Designing a minibinder against the protein component of ribonuclease P

The surface this binder covers on the ribonuclease P protein component from the Patescibacteria group is made of helices, strands and the loops between them. It presents a mix of hydrophobic, polar and charged side chains.

Target sequence: MLPRVNRLNKQKDFEAVFSRGKLKQDSFLLVRGLPNTYEFSRFGFIVSTRVSKKAVARNRLRRQMSEIIRINLKRIKKGFDIVLAARAKLVGVSYKEMEDVLLGLLKNMNIYV

Starting minibinder, 92 residues: DMDELVLEILKKAGIEFDEFIAVAVDEDEDYAFYFIKKDGKIIPVDVYEDEDREPKENGMVIYLETENGIPKKAKLTYREGDEIKVYEVDLQ

Modelled complex:
Amino acid sequence: MLPRVNRLNKQKDFEAVFSRGKLKQDSFLLVRGLPNTYEFSRFGFIVSTRVSKKAVARNRLRRQMSEIIRINLKRIKKGFDIVLAARAKLVGVSYKEMEDVLLGLLKNMNIYV
Amino acid sequence: DMDELVLEILKKAGIEFDEFIAVAVDEDEDYAFYFIKKDGKIIPVDVYEDEDREPKENGMVIYLETENGIPKKAKLTYREGDEIKVYEVDLQ
């Protein structure tokens, strides 16, 4: 489970990332990152009904993305608010494929080492 | 599914938007934030079942009226300038 300090959990913080965050994306994921004022990064995860109409499937996908972040947290730069949104193509990929795509996109944003 | 219900209410109320965004706050989907994007602006859509509440300056409020746990009606409110716009939606 992602530590509480590393979770985006306030509406205004999501709004700030959506409004001012730098966007990077590929066919699997969309990521927005916004510098924050803390000594740690915070993460939010989105899986819309356009990705899957099944709530169980959306929740599982969010949990998988969150776990990938938790495991790799020490390699992710501090001081960013980051929102990750799944795209439909991410449905059905293996955990390893999801990990490669997610971390690759963070690397392209210069926040994964 | 609350995501689909909120989207239905917005459409039935005639709200125009470019994008509908639902964000799960925890891993179990027990709590979500909703937004629409319109003309580059992000507008939060707050949903309440317990009591009707006034919208924030740049936000929308949906108040759900339920009977036996089934949503029957919704009231959408938001501010447009100094006015509060109100739309009532039947969900039957």
């Amino acid at each position: 489970m992602l530590p509480r300090v590393n979770r985006l959990n306030k509406q205004k913080d999501f709004e700030a990332v959506f409004s001012r965050g730098k966007l990077k994306q590929d066919s699997f994921l969309l990521v927005r990152g916004l510098p924050n004022t803390y000594e740690f990064s915070r993460f939010g995860f989105i899986v819309s009904t356009r990705v899957s109409k099944k709530a169980v499937a959306r929740n599982r996908l969010r949990r998988q993305m969150s776990e990938i972040i938790r495991i790799n947290l020490k390699r992710i730069k501090k001081g960013f608010d980051i929102v990750l949104a799944a795209r439909a193509k991410l449905v059905g990929v293996s955990y390893k494929e999801m990990e490669d795509v997610l971390l690759g996109l963070l690397k392209n944003m210069n926040i994964y080492v | 599914d609350m995501d689909e219900l909120v989207l239905e209410i917005l459409k039935k109320a005639g709200i125009e938007f470019d994008e509908f965004i639902a964000v799960a706050v925890d891993e179990d989907e027990d709590y979500a934030f909703y937004f629409i994007k319109k003309d580059g602006k992000i507008i939060p859509v707050d949903v309440y079942e317990d009591e009707d509440r006034e919208p924030k300056e740049n936000g929308m409020v949906i108040y759900l009226e339920t009977e036996n746990g089934i949503p029957k009606k919704a009231k959408l409110t938001y501010r447009e300038g100094d006015e509060i716009k109100v739309y009532e939606v039947d969900l039957q």

Every structure and outcome described here comes from computational prediction, and none has been measured. Each design adds mutations to the best design so far and is compared with it. Mutations are always in the binder.

We begin with F33->E + F35->L, both on the binder's second strand. F33 rests on target N9, K10, Q11 and F14, and F35 on target Q11, F14, E15 and F18. The pair is predicted to be deleterious, and the starting design stays. No reliable binding pose emerges, probably because a carboxylate and a smaller aliphatic side chain cannot cover the target's phenylalanines as two rings do.

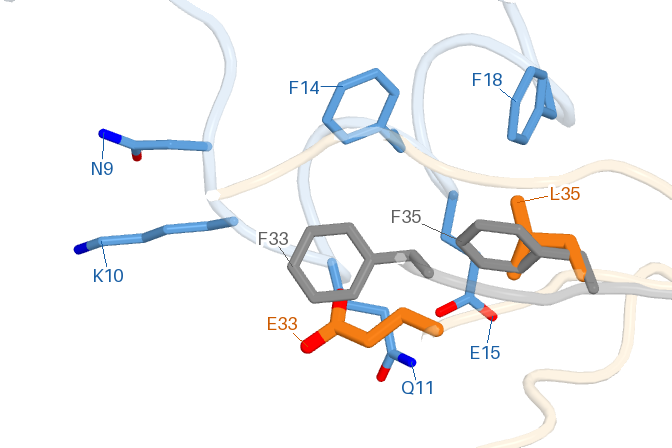
F33->E + F35->L on the earlier pose, with old side chains gray, new ones orange and target N9, K10, Q11, F14, E15 and F18 blue. Only one of the repeated predictions is pictured each time, with dashes for its possible hydrogen bonds; the text follows the consensus of the predictions, so the two can differ.

A22->E + A24->S changes the first strand, where A22 grazes target I46 and A24 lies against target R62. The predicted effect is neutral, and neither mutation is kept. The binder shifts: S24 still meets R62, while E22 only brushes target R58 and R62. Binder I21 gains target I46 and binder D26 pairs with target R7, but binder I42 leaves target E15, so gains and losses may cancel.

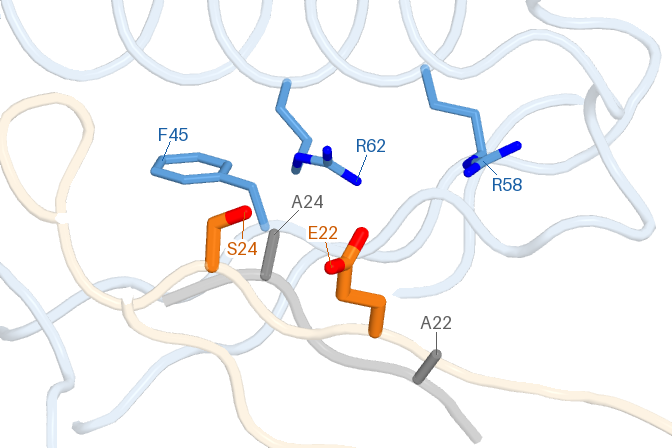
A22->E + A24->S beside target F45, R58 and R62.

E27->D + D28->R alters a binder loop. E27 makes a backbone hydrogen bond with target N59 and also bonds to target S66, while D28 just reaches N59. This design is predicted to be neutral and is set aside. D27 skims target M1 and R63, and R28 finds no lasting partner, which suggests that the lost hydrogen bonds contribute little.

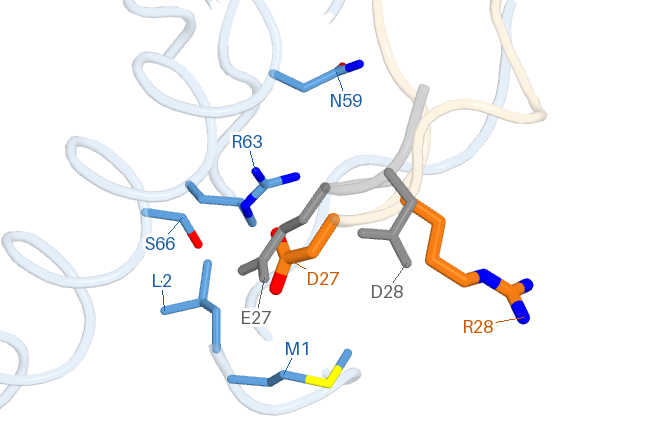
E27->D + D28->R with target M1, L2, N59, R63 and S66.

In A24->T + F33->Y, the alanine sits against target R62 and the phenylalanine against target N9, K10, Q11 and F14. The change is predicted to be beneficial, and this becomes the best design so far. Both new residues keep those contacts, Y33 adds a hydrogen bond to the backbone of target N9, and binder K56 gains one to target Q11. Tyrosine plausibly helps by anchoring the same ring with a hydroxyl, though T24 may share the credit.

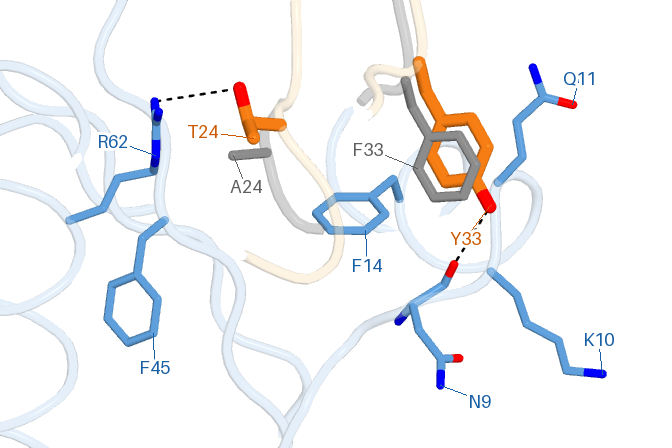
A24->T + F33->Y among target N9, K10, Q11, F14, F45 and R62.

Next comes F20->E + D46->N. F20, on the first strand, has no consistent target contact, and D46, on the third, hydrogen bonds to target Q11. Predicted to be strongly deleterious, the pair is dropped. The binder can no longer be placed with confidence, and the old contacts do not explain why. F20 may support the binder's own fold.

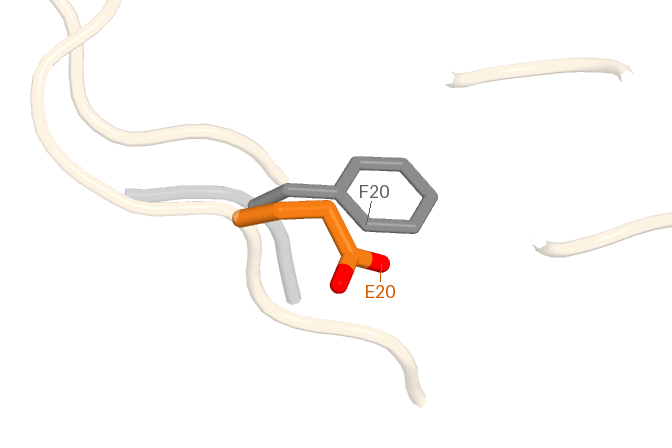
F20->E on the earlier pose, with no target residue near enough to draw.

A22->R + Y33->A replaces an alanine that lightly touches target I46 and the tyrosine that bonds to target N9 and covers K10, Q11 and F14. It is predicted to be highly deleterious and is discarded. No dependable pose remains. Removing the ring probably leaves a gap, and an arginine near target R58 and R62 could add repulsion.

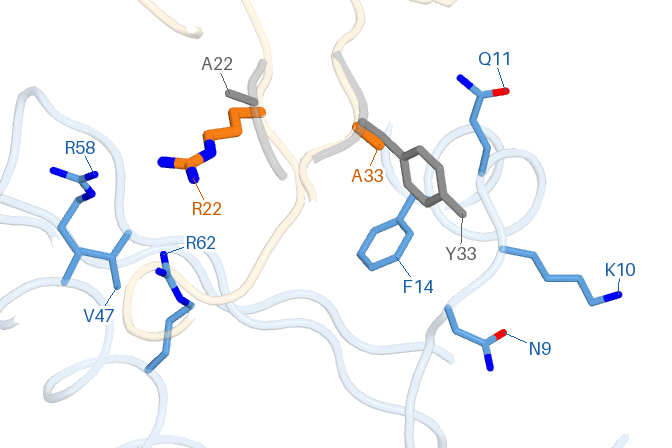
A22->R + Y33->A on the earlier pose, with target N9, K10, Q11, F14, V47, R58 and R62.

Consider D1->N + I42->H. D1, at the binder's N terminus, grazes target T49 and R58, while I42, on the third strand, leans on target F18 and S19. Together they are predicted to be strongly deleterious, so neither is retained. The pose becomes uncertain. Polar histidine may be a poor partner for F18, although the lost negative charge could matter too.

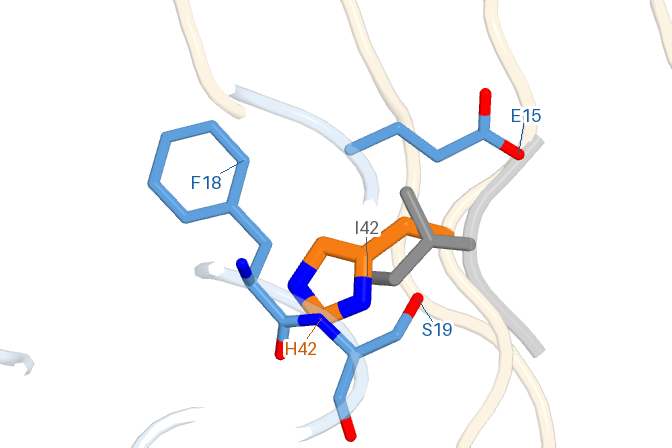
I42->H on the earlier pose, next to target E15, F18 and S19.

K37->R + D46->N changes a second-strand lysine with no lasting target contact and the aspartate that bonds to target Q11. This design is predicted to be beneficial, and both mutations are carried forward. R37 hydrogen bonds to the backbone of target F18, despite lying near the like charge of target R32. N46 keeps the bond to Q11, while binder K56 loses its own. The arginine's longer reach is a plausible source of the gain, but is not isolated. Since asparagine is tolerated here, F20->E becomes the likelier cause of the earlier setback with D46->N.

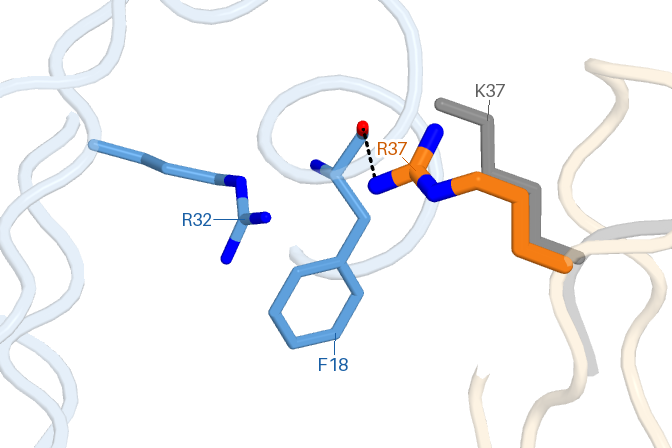
K37->R with target F18 and R32.

In T24->K + Y33->N, the threonine contacts target R62. The tyrosine lies across target N9, K10, Q11 and F14, now bonding to the backbones of N9 and Q11. The result is predicted to be severely deleterious and is not kept. With no trustworthy pose, we can only infer that asparagine is too small to replace the ring, or that R62 repels the lysine.

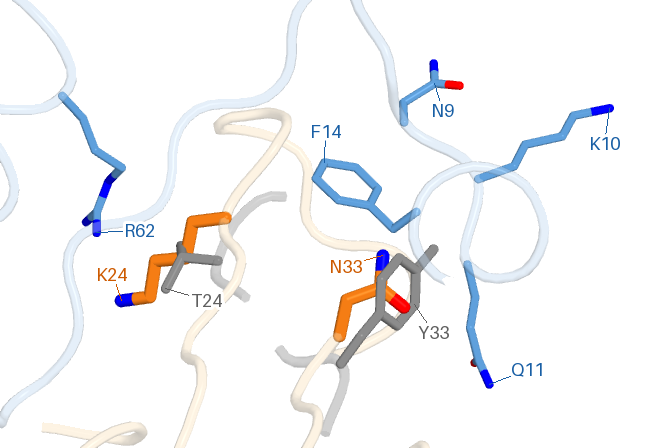
T24->K + Y33->N near target N9, K10, Q11, F14 and R62.

F35->E + N46->L involves two neighbors of target Q11: N46 hydrogen bonds to it, and F35 covers it along with target F14, E15 and F18. The pair is predicted to be strongly deleterious and is left behind. The binder finds no clear placement. Leucine's side chain cannot hydrogen bond, and glutamate would put a charge against two rings and the acidic E15, so both may contribute.

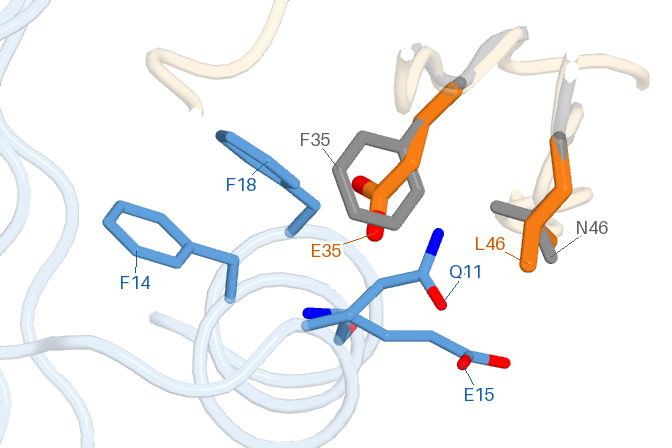
F35->E + N46->L on the earlier pose, facing target Q11, F14, E15 and F18.

E4->D + F35->N shortens a first-helix glutamate that brushes target T49 and K53, and replaces the ring over target F14 and F18. It is predicted to be highly deleterious, leaving the best design so far unchanged. The binder shifts, with D4 grazing target A55 and N35 holding no steady contact. Binder D1, D3 and E19 gain polar links to target N59, R58 and S48, respectively, but binder I21 and V23 leave target F18, and binder T24 leaves target R62. The new links apparently cannot make up for the lost packing.

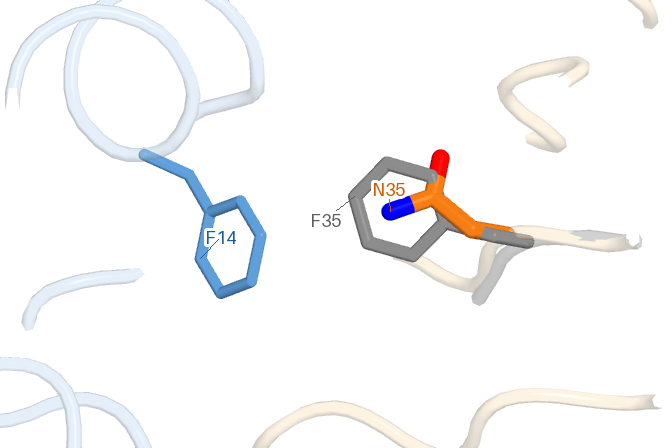
F35->N near target F14, with the old binder laid onto the new pose.

L7->A + F35->A trims a first-helix leucine with no regular target contact and the phenylalanine spanning target Q11, F14, E15 and F18. This is predicted to be strongly deleterious and is dropped. No convincing pose is found. A methyl group probably leaves the target's aromatic patch uncovered, and losing L7 might loosen the binder itself.

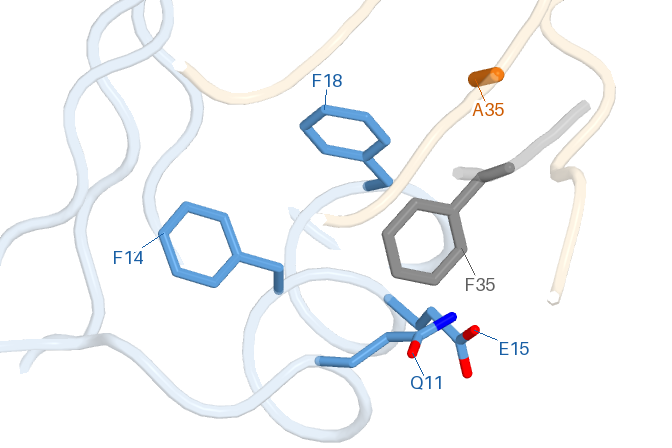
F35->A with target Q11, F14, E15 and F18.

V23->I + F35->H changes two residues that share target F14 and F18, with V23 also reaching target I46 from the first strand. The design is predicted to be severely deleterious and is not adopted. Its placement is unreliable. Histidine is aromatic but smaller and more polar than phenylalanine, and isoleucine may crowd the valine's site, so either could be responsible.

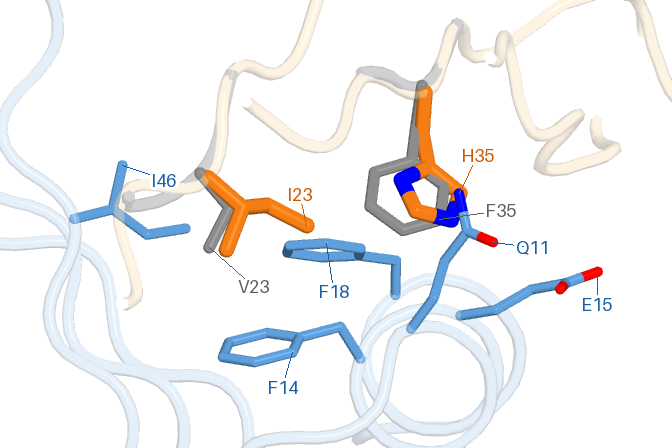
V23->I + F35->H on the earlier pose, with target Q11, F14, E15, F18 and I46.

V23->I + Y33->Q again enlarges the valine against target F14, F18 and I46, this time also replacing the tyrosine over target N9, K10, Q11 and F14. Predicted to be strongly deleterious, it too is discarded. The pose is again unresolved. Glutamine can hydrogen bond but probably lacks the broad face needed here. Because both designs with I23 also alter a key ring, its own effect is unknown.

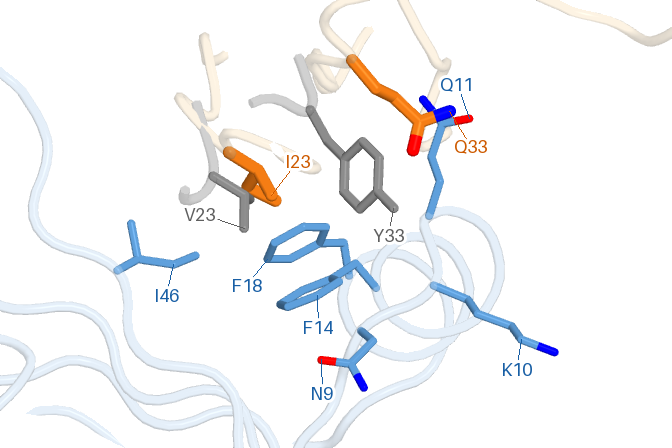
V23->I + Y33->Q on the earlier pose, with target N9, K10, Q11, F14, F18 and I46.

D1->E + D3->E lengthens two acidic side chains, at the N terminus and in the first helix, each of which only skims target T49. The pair is predicted to be beneficial and joins the best design so far. E1 forms a salt bridge with target R58. E3 settles against target S48 and T49, hydrogen bonding to the threonine's backbone and side chain, and binder E4 gains a salt bridge with target K53. The extra methylene groups likely bring the same charges within reach of this basic, polar region.

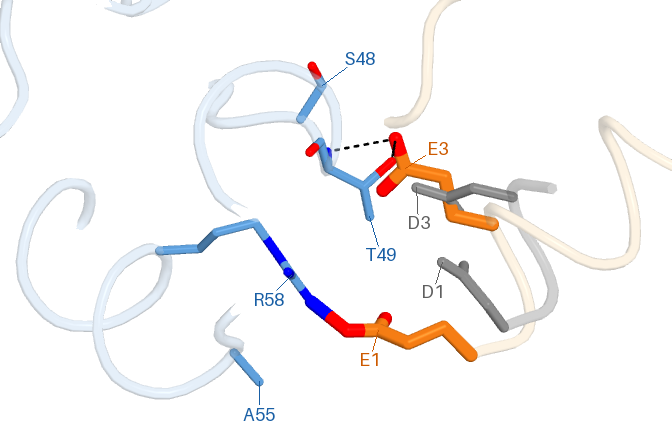
D1->E + D3->E beside target S48, T49, A55 and R58.

Y33->F + R37->E changes two residues that bond to the target backbone, Y33 at N9 and R37 at F18, the latter close to target R32. The combination is predicted to be highly deleterious and is not kept. F33 preserves the packing but loses the hydrogen bond, and E37 makes no lasting contact, even though its charge complements R32. The backbone bonds therefore seem valuable, though their shares cannot be separated.

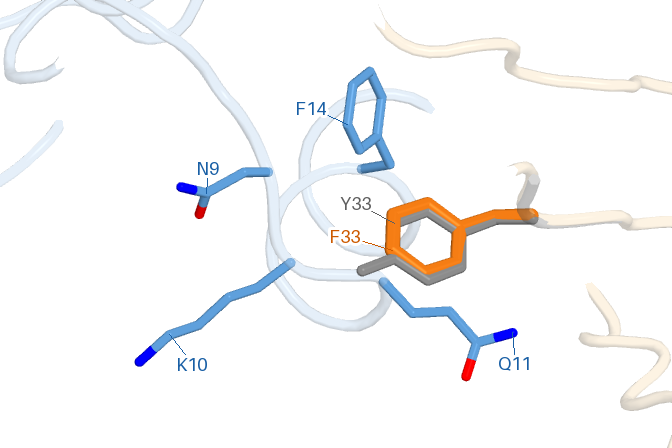
Y33->F with target N9, K10, Q11 and F14.

In F35->L + I42->D, both original residues cover target E15 and F18, with F35 extending to target Q11 and F14, and I42 to target S19. The design is predicted to be strongly deleterious and is set aside. It yields no credible pose. Leucine probably fills the ring's space poorly, while aspartate would replace hydrophobic packing with a negative charge beside E15.

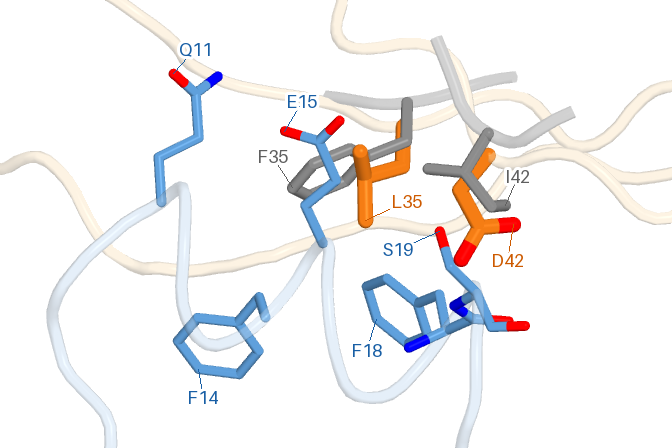
F35->L + I42->D on the earlier pose, with target Q11, F14, E15, F18 and S19.

The best design overall carries D1->E + D3->E + A24->T + F33->Y + K37->R + D46->N. It is predicted to be far better than the start, and its interface is modelled with confidence.

Final sequence: EMEELVLEILKKAGIEFDEFIAVTVDEDEDYAYYFIRKDGKIIPVNVYEDEDREPKENGMVIYLETENGIPKKAKLTYREGDEIKVYEVDLQ

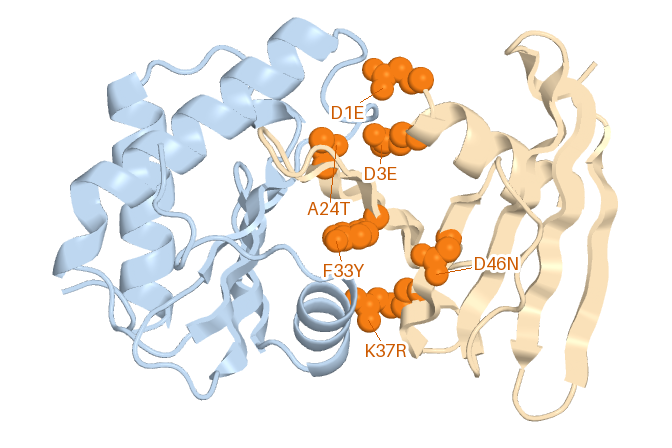
The whole final complex, with the target pale blue, the binder pale orange and side chains that differ from the start as orange spheres.

Against this target, the predictions favor a hydrophobic strand surface over target F14 and F18, built from binder I21, V23, Y33, F35 and I42. They favor phenylalanine at binder position 35, an aromatic ring at 33, preferably tyrosine, and a hydrophobic side chain at 42. Around that core they favor hydrogen bonds, from binder Y33 and R37 to the backbones of target N9 and F18, and from binder position 46 to target Q11. Acidic side chains suit the basic edge, where binder E1, E4 and D26 pair with target R58, K53 and R62, respectively, and binder E3 holds target T49.

Since the mutations come in pairs, the firmest warnings are those that recur. The predictions disfavor small or nonaromatic residues at binder position 33, every replacement tried at 35, and polar or charged residues at 42. More tentatively, they disfavor glutamate at 20 or 37, and positive charge at 22 or 24, near the target's arginines.